Side-chain changes in a minibinder against a Fluviicola periplasmic heavy metal sensor

An arginine projects from a helix of the target, a periplasmic heavy metal sensor from Fluviicola, into a cluster of acidic and nonpolar side chains on a 71-residue minibinder. Every structure and binding outcome here is a model's prediction, and none comes from an experiment.

Target sequence: MKKSMIRNGFIVVLLLSNMLFIYKWWMAPERRHQGPRNEIIEKLHFDEKQVAAYDVLIQGHRKAIENAQEKLLDQKQRLYSNLDAPFSDSLLQEILKTEAKIERIHFNHFKDIEKLCRPDQKHCFKALNREIARLFSPGKKPKQ

Starting design: QYHMTYNEILDFLYLIKRNAKGNSPEGKPEAIELFFEVVDGEASIDSIIRLAELLLGDPKLIEFFLDYLYI

Here is the predicted structure of the unmutated complex.
Amino acid sequence: MKKSMIRNGFIVVLLLSNMLFIYKWWMAPERRHQGPRNEIIEKLHFDEKQVAAYDVLIQGHRKAIENAQEKLLDQKQRLYSNLDAPFSDSLLQEILKTEAKIERIHFNHFKDIEKLCRPDQKHCFKALNREIARLFSPGKKPKQ
Amino acid sequence: QYHMTYNEILDFLYLIKRNAKGNSPEGKPEAIELFFEVVDGEASIDSIIRLAELLLGDPKLIEFFLDYLYI
């Protein structure tokens, strides 16, 4: 057997060892937090066309919430910077309206996701809806 | 141990984003760990305060967490 074949065999073993290390690293059990987006796609069995429409909804939802949150923070900054101002009661009412708008934006987003579902996916959405409700609930994490 | 709802986590991130500036990514591994403690409902109040301190210096990481949260 030529020395070059022995050397090449050693190199192949080293490459396989590195690939096994990469495989174990990639498959290692640990806290992997898949984003909720991927979980929803899997649970609703969205096809590629539905995923594209869903991603449009996500972008619109994020933009609408971001705009409303900036408005809310501006309103709160004005209110608490000048509590004695004669407009403080009306500004408080505008804050409450902005908070209600945020809740409507969230609600409408989930209704829009439901509209993406085919009739044969609607039962998957009902099951997912109960899980989505848990995203808005405080709760204690089970320990042990 | 403190559990934040989805809306509370979003409110928290937008409040910090409004005041965050700089580009100080030194705390990124710690901030990622603390963020998932918050998501899992396992964070202490001290951990939440520490996360806020780290995110105030890392606006890009705030955007990453917002991208993670949106469904």

That arginine, target R62, faces binder helix 4. Binder helix 1 runs from target L135 and F136 toward the largely polar stretch between E66 and Q77, and the binder's last residue, I71, lies among target P36, I40, F110 and L135. Each step changes the binder and is compared with the working design, the best so far, which is at first the starting design.

Step 1. N7L, L66F and D67I together rank far worse. In the working design, N7 on helix 1 hydrogen-bonds to target E103 and H106, while on helix 4 L66 rests against target R62 and D67 forms a salt bridge with it. The model cannot place the variant reliably. Nonpolar side chains cannot replace those polar bonds, a plausible cause, though the changes are not tested separately.

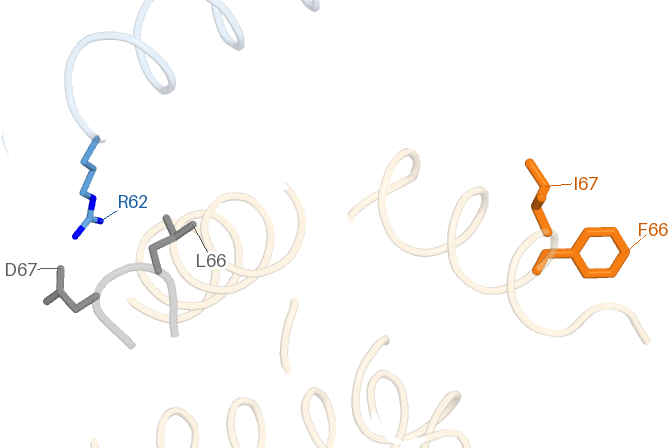
L66F and D67I near target R62, overlaid on the earlier pose, with old side chains gray, new ones orange and target residues blue. Dashes in these pictures mark polar contacts in a single prediction; the description keeps to bonds found in a majority of the models.

Step 2. R18G, D40N and E42K come out level in the prediction, and the working design stays. R18 on helix 1 pairs with target E70 and D74, lies against L73 and hydrogen-bonds to Q77, whereas glycine only grazes L73. On helix 2, N40 gives up a salt bridge to target R31, and loop residue 42 loses a faint contact with target K141. The binder shifts, bringing its Y14 against target I65 while losing the contact of H3 with target P138 and the backbone bond of I71 to target Y54. The lost salt bridges appear dispensable, at least in this combination.

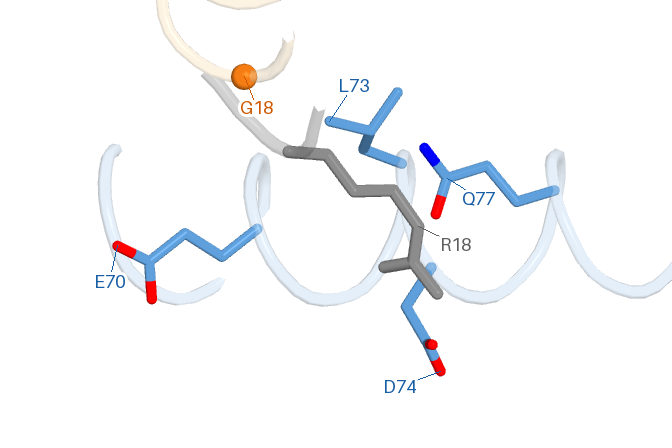
R18G with target E70, L73, D74 and Q77.

Step 3. T5L leaves predicted binding about the same and is not kept. Threonine, in the loop before helix 1, touches target F136 and S137, and leucine reaches S137 and P138 instead. This looks like an even trade along the target's loop.

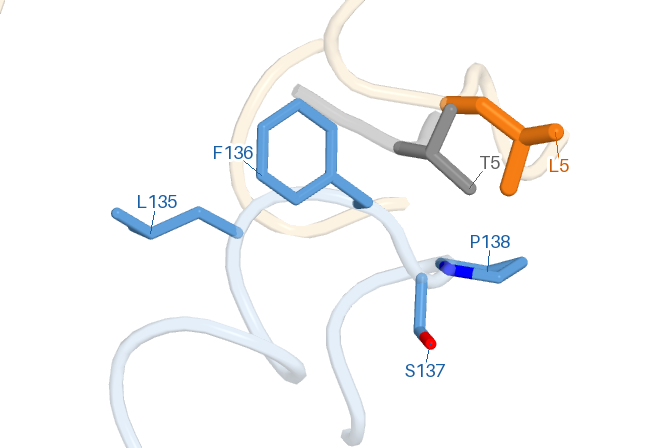
T5L beside target L135, F136, S137 and P138.

Step 4. With N7L, L10V and I71F, the design is less likely to bind, by the model. Leucine again removes the hydrogen bonds from binder N7 to target E103 and H106. L10 on helix 1 only brushes target H106, and I71 occupies the nonpolar pocket around target F110. No dependable pose emerges. N7L, shared with step 1, is a suspect, but either companion could contribute.

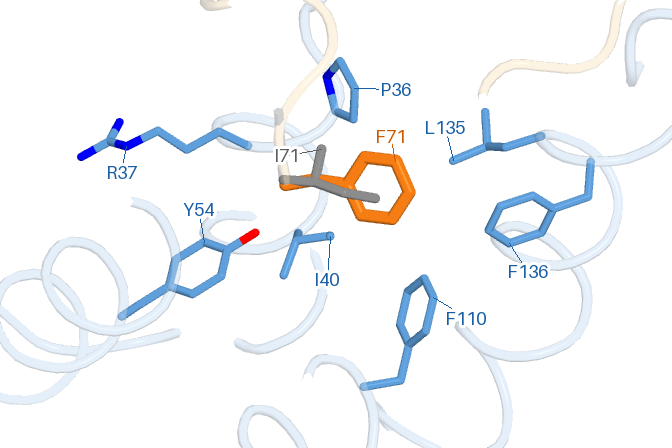
I71F among target P36, I40, Y54, F110 and L135.

Step 5. E63V is predicted to diminish binding sharply. E63 on helix 4 forms a salt bridge with target R62, although it also sits near the like charge of target E66. With valine, the binder's placement becomes uncertain. The cost may come from removing negative charge near the arginine, from putting a beta-branched residue in a helix, or from both.

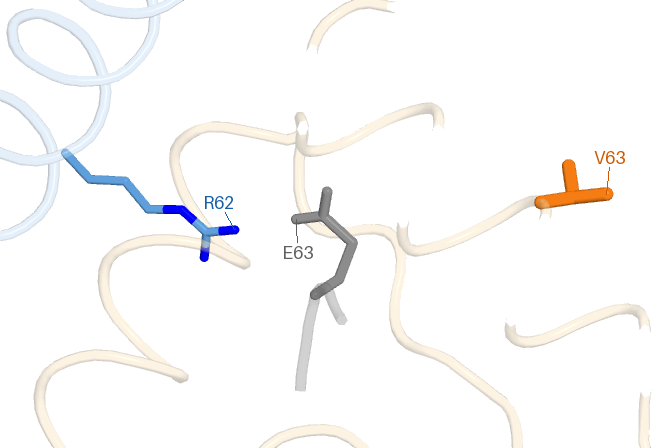
E63V near target R62, overlaid on the earlier pose.

Step 6. K17N, F36N and E37Q rank about the same and are set aside. K17 on helix 1 pairs with target E66 but lies near the positive target R62, and asparagine holds no lasting contact, so attraction and repulsion may disappear together. On helix 2, F36 leans on target H33, N36 just skims target P29, and residue 37 is free of the target in either form. Binder E63 also ceases to crowd target E66.

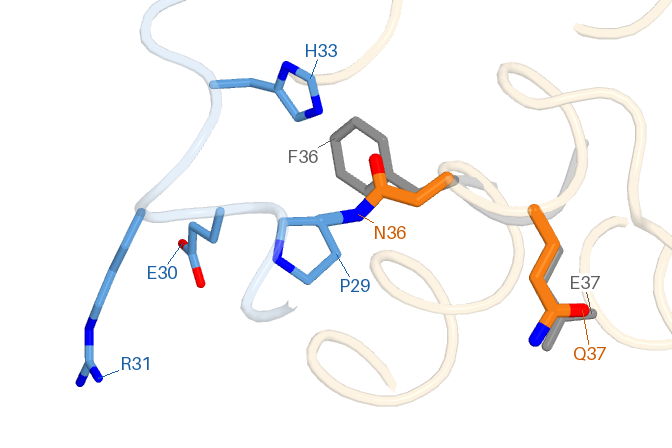
F36N and E37Q with target P29, E30, R31 and H33.

Step 7. T5M, Y6M and I71S come out far behind in the prediction. Y6, at the start of helix 1, lies against target L135 and F136 and makes a backbone hydrogen bond with L135, with binder T5 alongside. At the other end of the chain, serine is too small and polar to mimic I71 in its pocket. The variant has no trustworthy pose, so weakened nonpolar packing at both ends is only an inference.

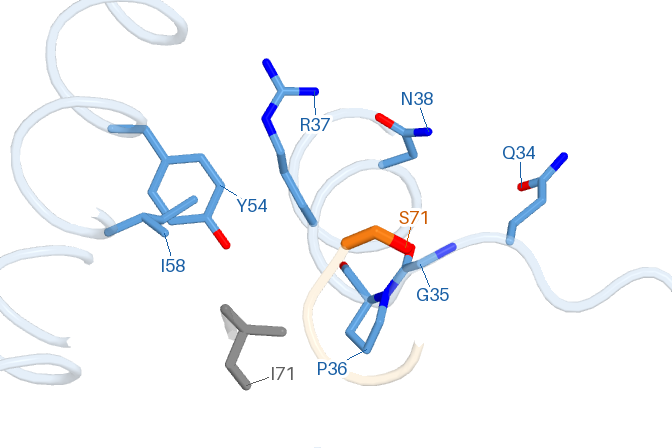
I71S near target P36, R37, Y54 and I58, overlaid on the earlier pose.

Step 8. K17Y makes no appreciable difference to the ranking and is dropped. Tyrosine finds no stable partner, so both the attraction to target E66 and the repulsion from target R62 vanish. Binder H3 leaves target P138, and binder E63 moves away from target R62 and E66. Since the E63 salt bridge goes here without a net penalty, its loss alone may not explain step 5.

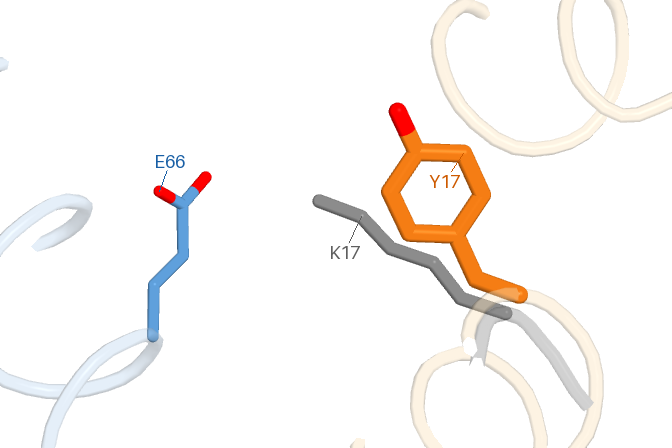
K17Y beside target E66.

Step 9. D11E is predicted to boost binding greatly, and this variant becomes the working design. Aspartate on helix 1 hydrogen-bonds to target Q69, whereas glutamate, longer by one methylene, forms a salt bridge with target K76. The charge is unchanged, so the gain probably comes from reaching a complementary partner. The unfavorable approach of binder E63 to target E66 also disappears, but that brings no net gain in steps 6 and 8.

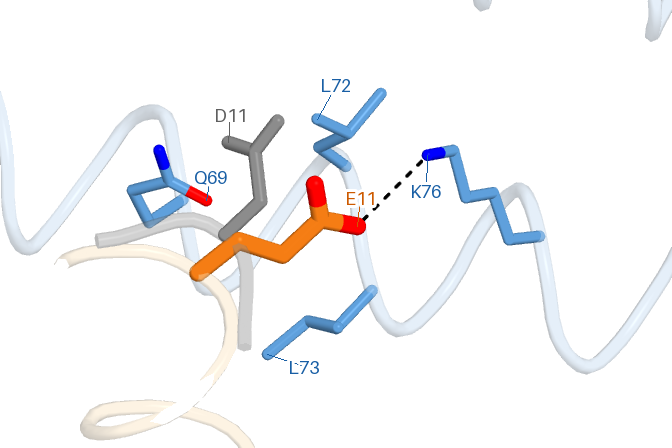
D11E with target Q69, L72, L73 and K76.

Step 10. E11A, D40L and Y70W make the design much less likely to bind, by the model. Alanine loses the salt bridge to target K76 and scarcely reaches target Q69. Binder D40, now only grazing target G139 and K140, becomes a leucine with no settled contact. Near the binder's end, W70 keeps the tyrosine's packing against target H61, R62 and I65 and adds I58. The missing charge at position 11 is the likeliest cause.

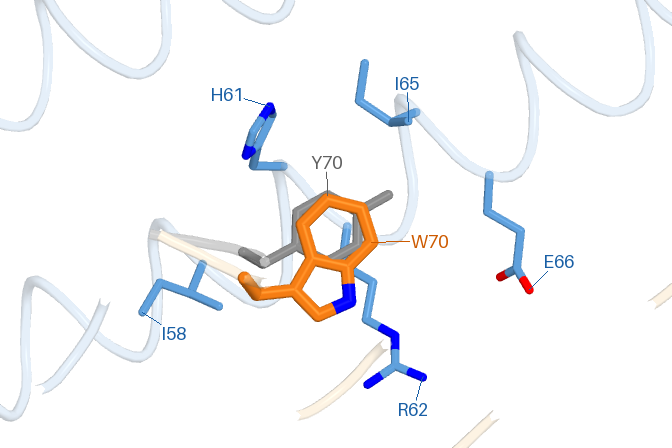
Y70W against target I58, H61, R62, I65 and E66.

Step 11. Q1E ties with the working design in the prediction and is not carried forward. The binder's first residue goes from no regular contact to a glancing one with target K140. A charge on a presumably mobile chain end seems to add little.

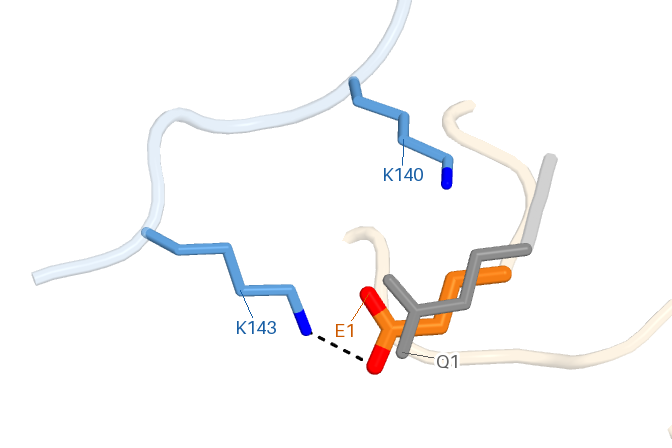
Q1E near target K140 and K143.

Step 12. E11Y, Y14H and Y70W rank worse. Y11 lies across target Q69, L72 and L73 in place of the salt bridge to K76. A helical turn along, H14 keeps the contact with target Q69 but loses E66, as does binder K17. W70 now meets target R62, I65 and E66, leaving H61. Added packing does not appear to repay the lost charge pairs, though tryptophan, also present in step 10, may carry its own cost.

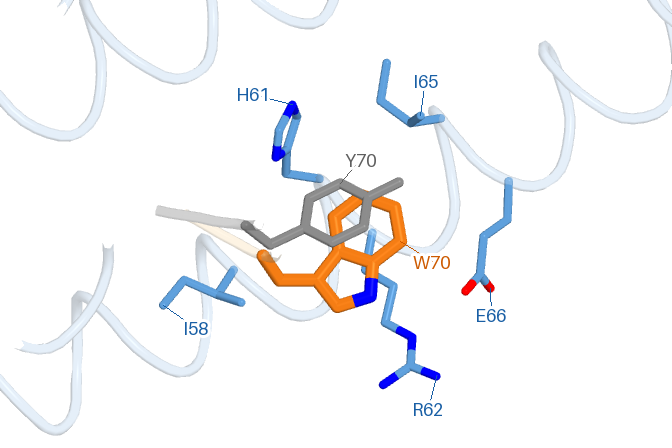
Y70W with target I58, H61, R62, I65 and E66.

Step 13. Q1E, F36W and I71N are predicted to diminish binding. E1 stays clear of the target, and W36 adds target H33 to the contact F36 now makes with target R32. N71 gives up target P36, F110 and L135 and the backbone bond to H109, settling against R37 with a backbone hydrogen bond there. Binder Y6 stops packing with target L135, and binder Y68 with target P36. Emptying the nonpolar pocket plausibly loosens the neighboring contacts.

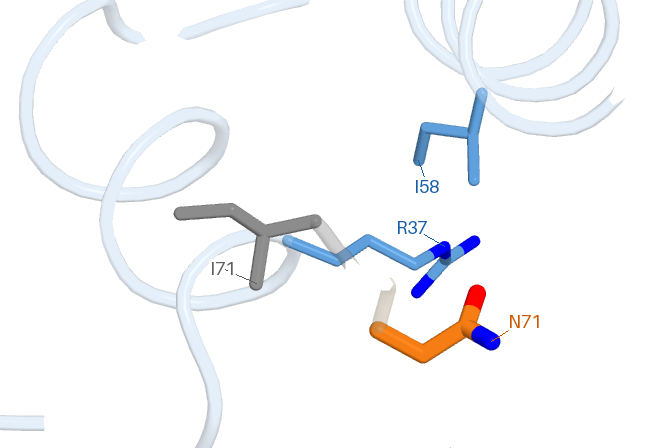
I71N near target R37 and I58, with the old binder overlaid on the new pose.

Step 14. T5S, F64E and I71F come out ahead in the prediction, and all three join E11 in the working design. F71 retains the isoleucine's contacts with target P36, F110, L135 and H109 and extends to R37 and I40. S5 settles against target F136, which T5 by now only brushes. E64 on helix 4 gives up the phenylalanine's contact with target H33, and binder H3 leaves target P138. A better-filled pocket is a reasonable explanation, but I71F is never tested alone and is also part of the losing combination in step 4.

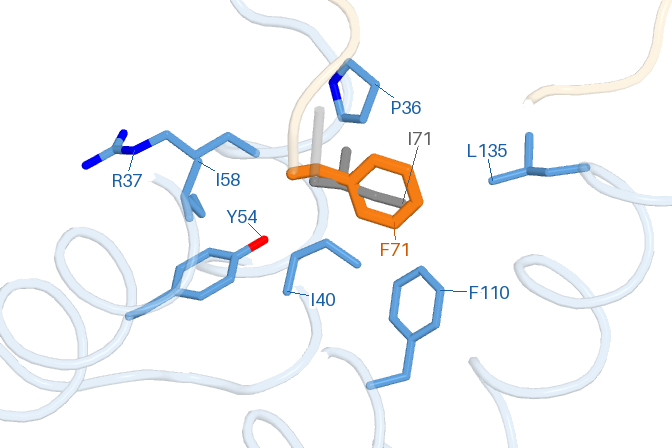
I71F among target P36, R37, I40, F110 and L135.

Step 15. Q1W, H3D and D40P rank far worse. Binder residue 1 remains unengaged. H3 lies along target G139, K140 and K141, and aspartate keeps only G139. P40 makes a slight contact with target K141, which binder E42 now also touches. Lost loop packing may matter, as may proline in helix 2, since it cannot donate a backbone hydrogen bond.

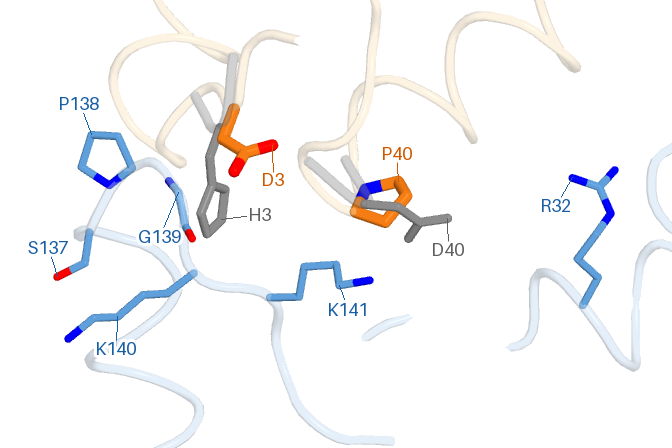
H3D and D40P with target R32 and the loop from S137 to K141.

Step 16. Y6D, Y14E and D40N leave the design far less likely to bind, by the model. Helix 1 loses the ring of Y6, which covers target H106, L135 and F136, and that of Y14, which lies on target E66 and Q69. Binder D40 has no lasting contact to lose. No reliable pose results, but an acid facing nonpolar residues and another facing a glutamate would both be expected to fit poorly.

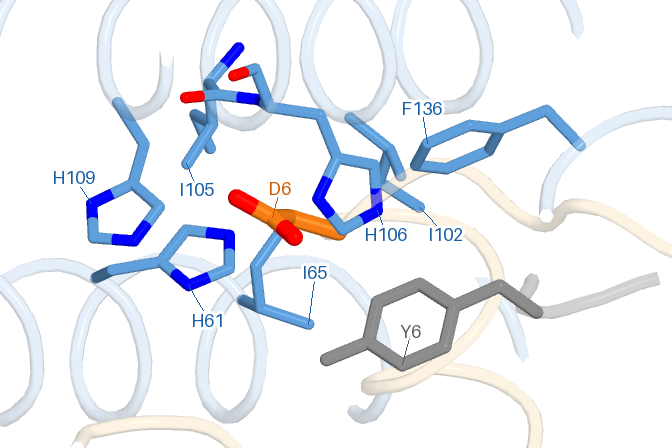
Y6D near target I102, H106, H109 and F136, overlaid on the earlier pose.

Step 17. K28E falls far behind in the prediction. Neither side chain at this helix 2 position holds a contact with the target, yet the binder shifts and its S5 parts from target F136. The contacts do not explain a loss this large.

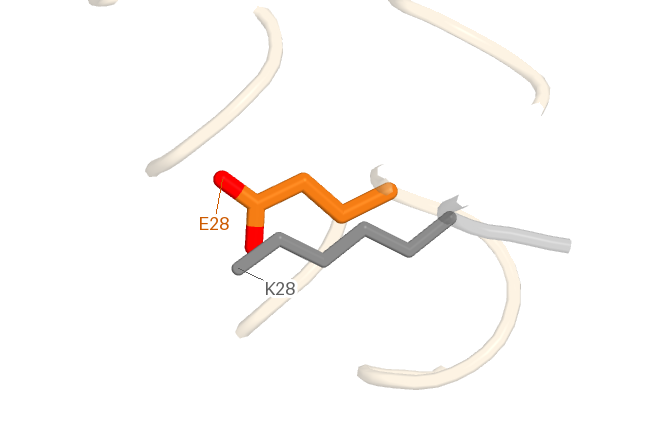
K28E, with the old binder overlaid on the new pose and no target residue near enough to draw.

Step 18. Q1S, S5T and F71M rank worse. S1 is as detached as the glutamine, and T5 loses the contact with target F136. M71 keeps target P36, I40, F110 and H109 and gains a backbone bond to Y54, but lets go of R37 and L135. As the pose moves, binder Y6 loses its packing and backbone bond with target L135, and binder N7 leaves target F136. A flexible methionine may brace this corner less well than a ring, though its effect is not isolated.

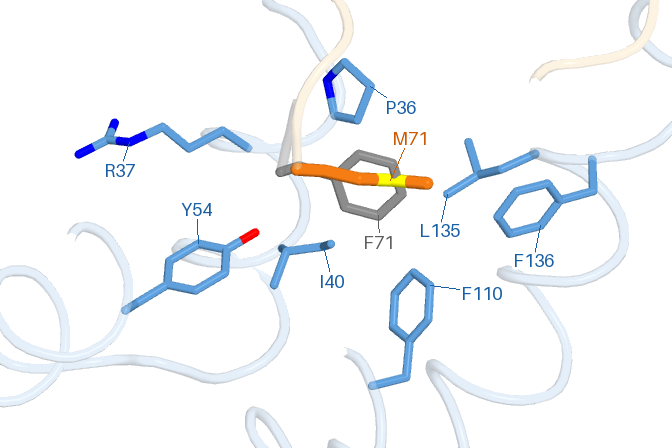
F71M among target P36, R37, I40, Y54, F110 and L135.

Step 19. Y6S, E11M and F36D are predicted to diminish binding greatly. Serine loses the tyrosine's hold on target H106, L135 and F136. Methionine lies against target L72, L73 and K76 but cannot form a salt bridge, and D36 leaves target R32. Binder S5 and N7 also lose target F136, binder H3 loses target G139, and binder K17 approaches the like charge of target R62. The losses at positions 6 and 11 probably dominate, since replacing F36 is tolerated in step 6.

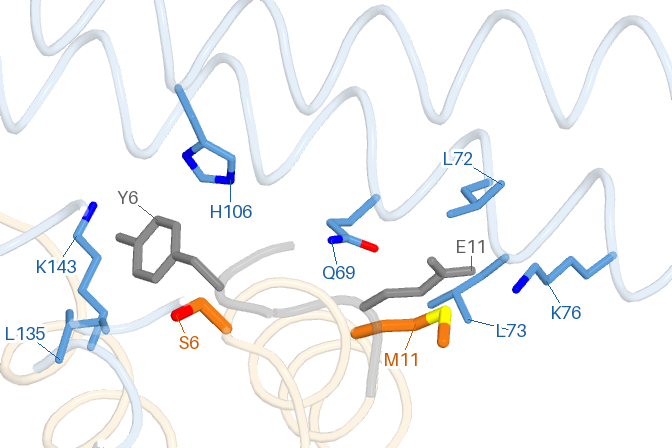
E11M and Y6S with target L72, L73, K76, H106 and L135.

The best design overall is that of step 14, carrying T5S, D11E, F64E and I71F. It ranks far better than the start, and its interface is predicted with confidence.

Final design: QYHMSYNEILEFLYLIKRNAKGNSPEGKPEAIELFFEVVDGEASIDSIIRLAELLLGDPKLIEEFLDYLYF

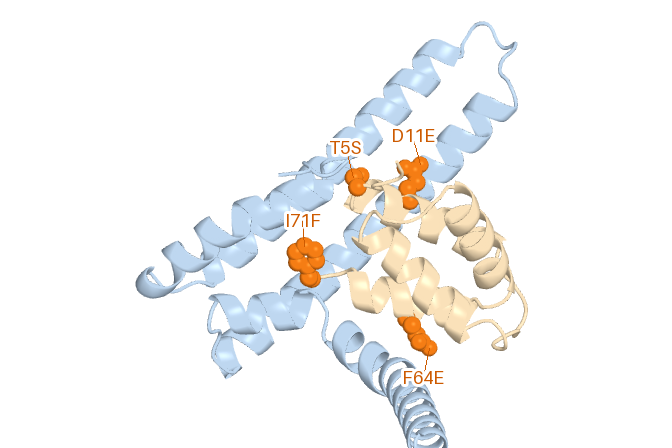
The whole final complex, with the target pale blue, the binder pale orange and side chains that differ from the start as orange spheres.

On this target, the predictions most clearly favor an acid at binder position 11 long enough to reach target K76. They also favor a bulky nonpolar residue at position 71, phenylalanine in the best design, for the pocket of target P36, I40, F110 and L135. Tyrosine at position 6 against target L135 and F136, and a hydrogen-bonding asparagine at position 7 for target E103 and H106, appear to support that end of the site, although the evidence for these three positions comes from combined changes. The best design also keeps acidic E63 and D67 and aromatic Y70 around target R62, and Y14 over target E66 and Q69.

Binder positions 1, 5, 17, 18 and 36 each accept some substitution with little predicted effect. The predictions disfavor valine at 63 and glutamate at 28, each on its own. They also disfavor combinations that remove the charge at 11 or the ring at 6, make 7 nonpolar, put a small polar residue at 71, or place proline at 40 in helix 2.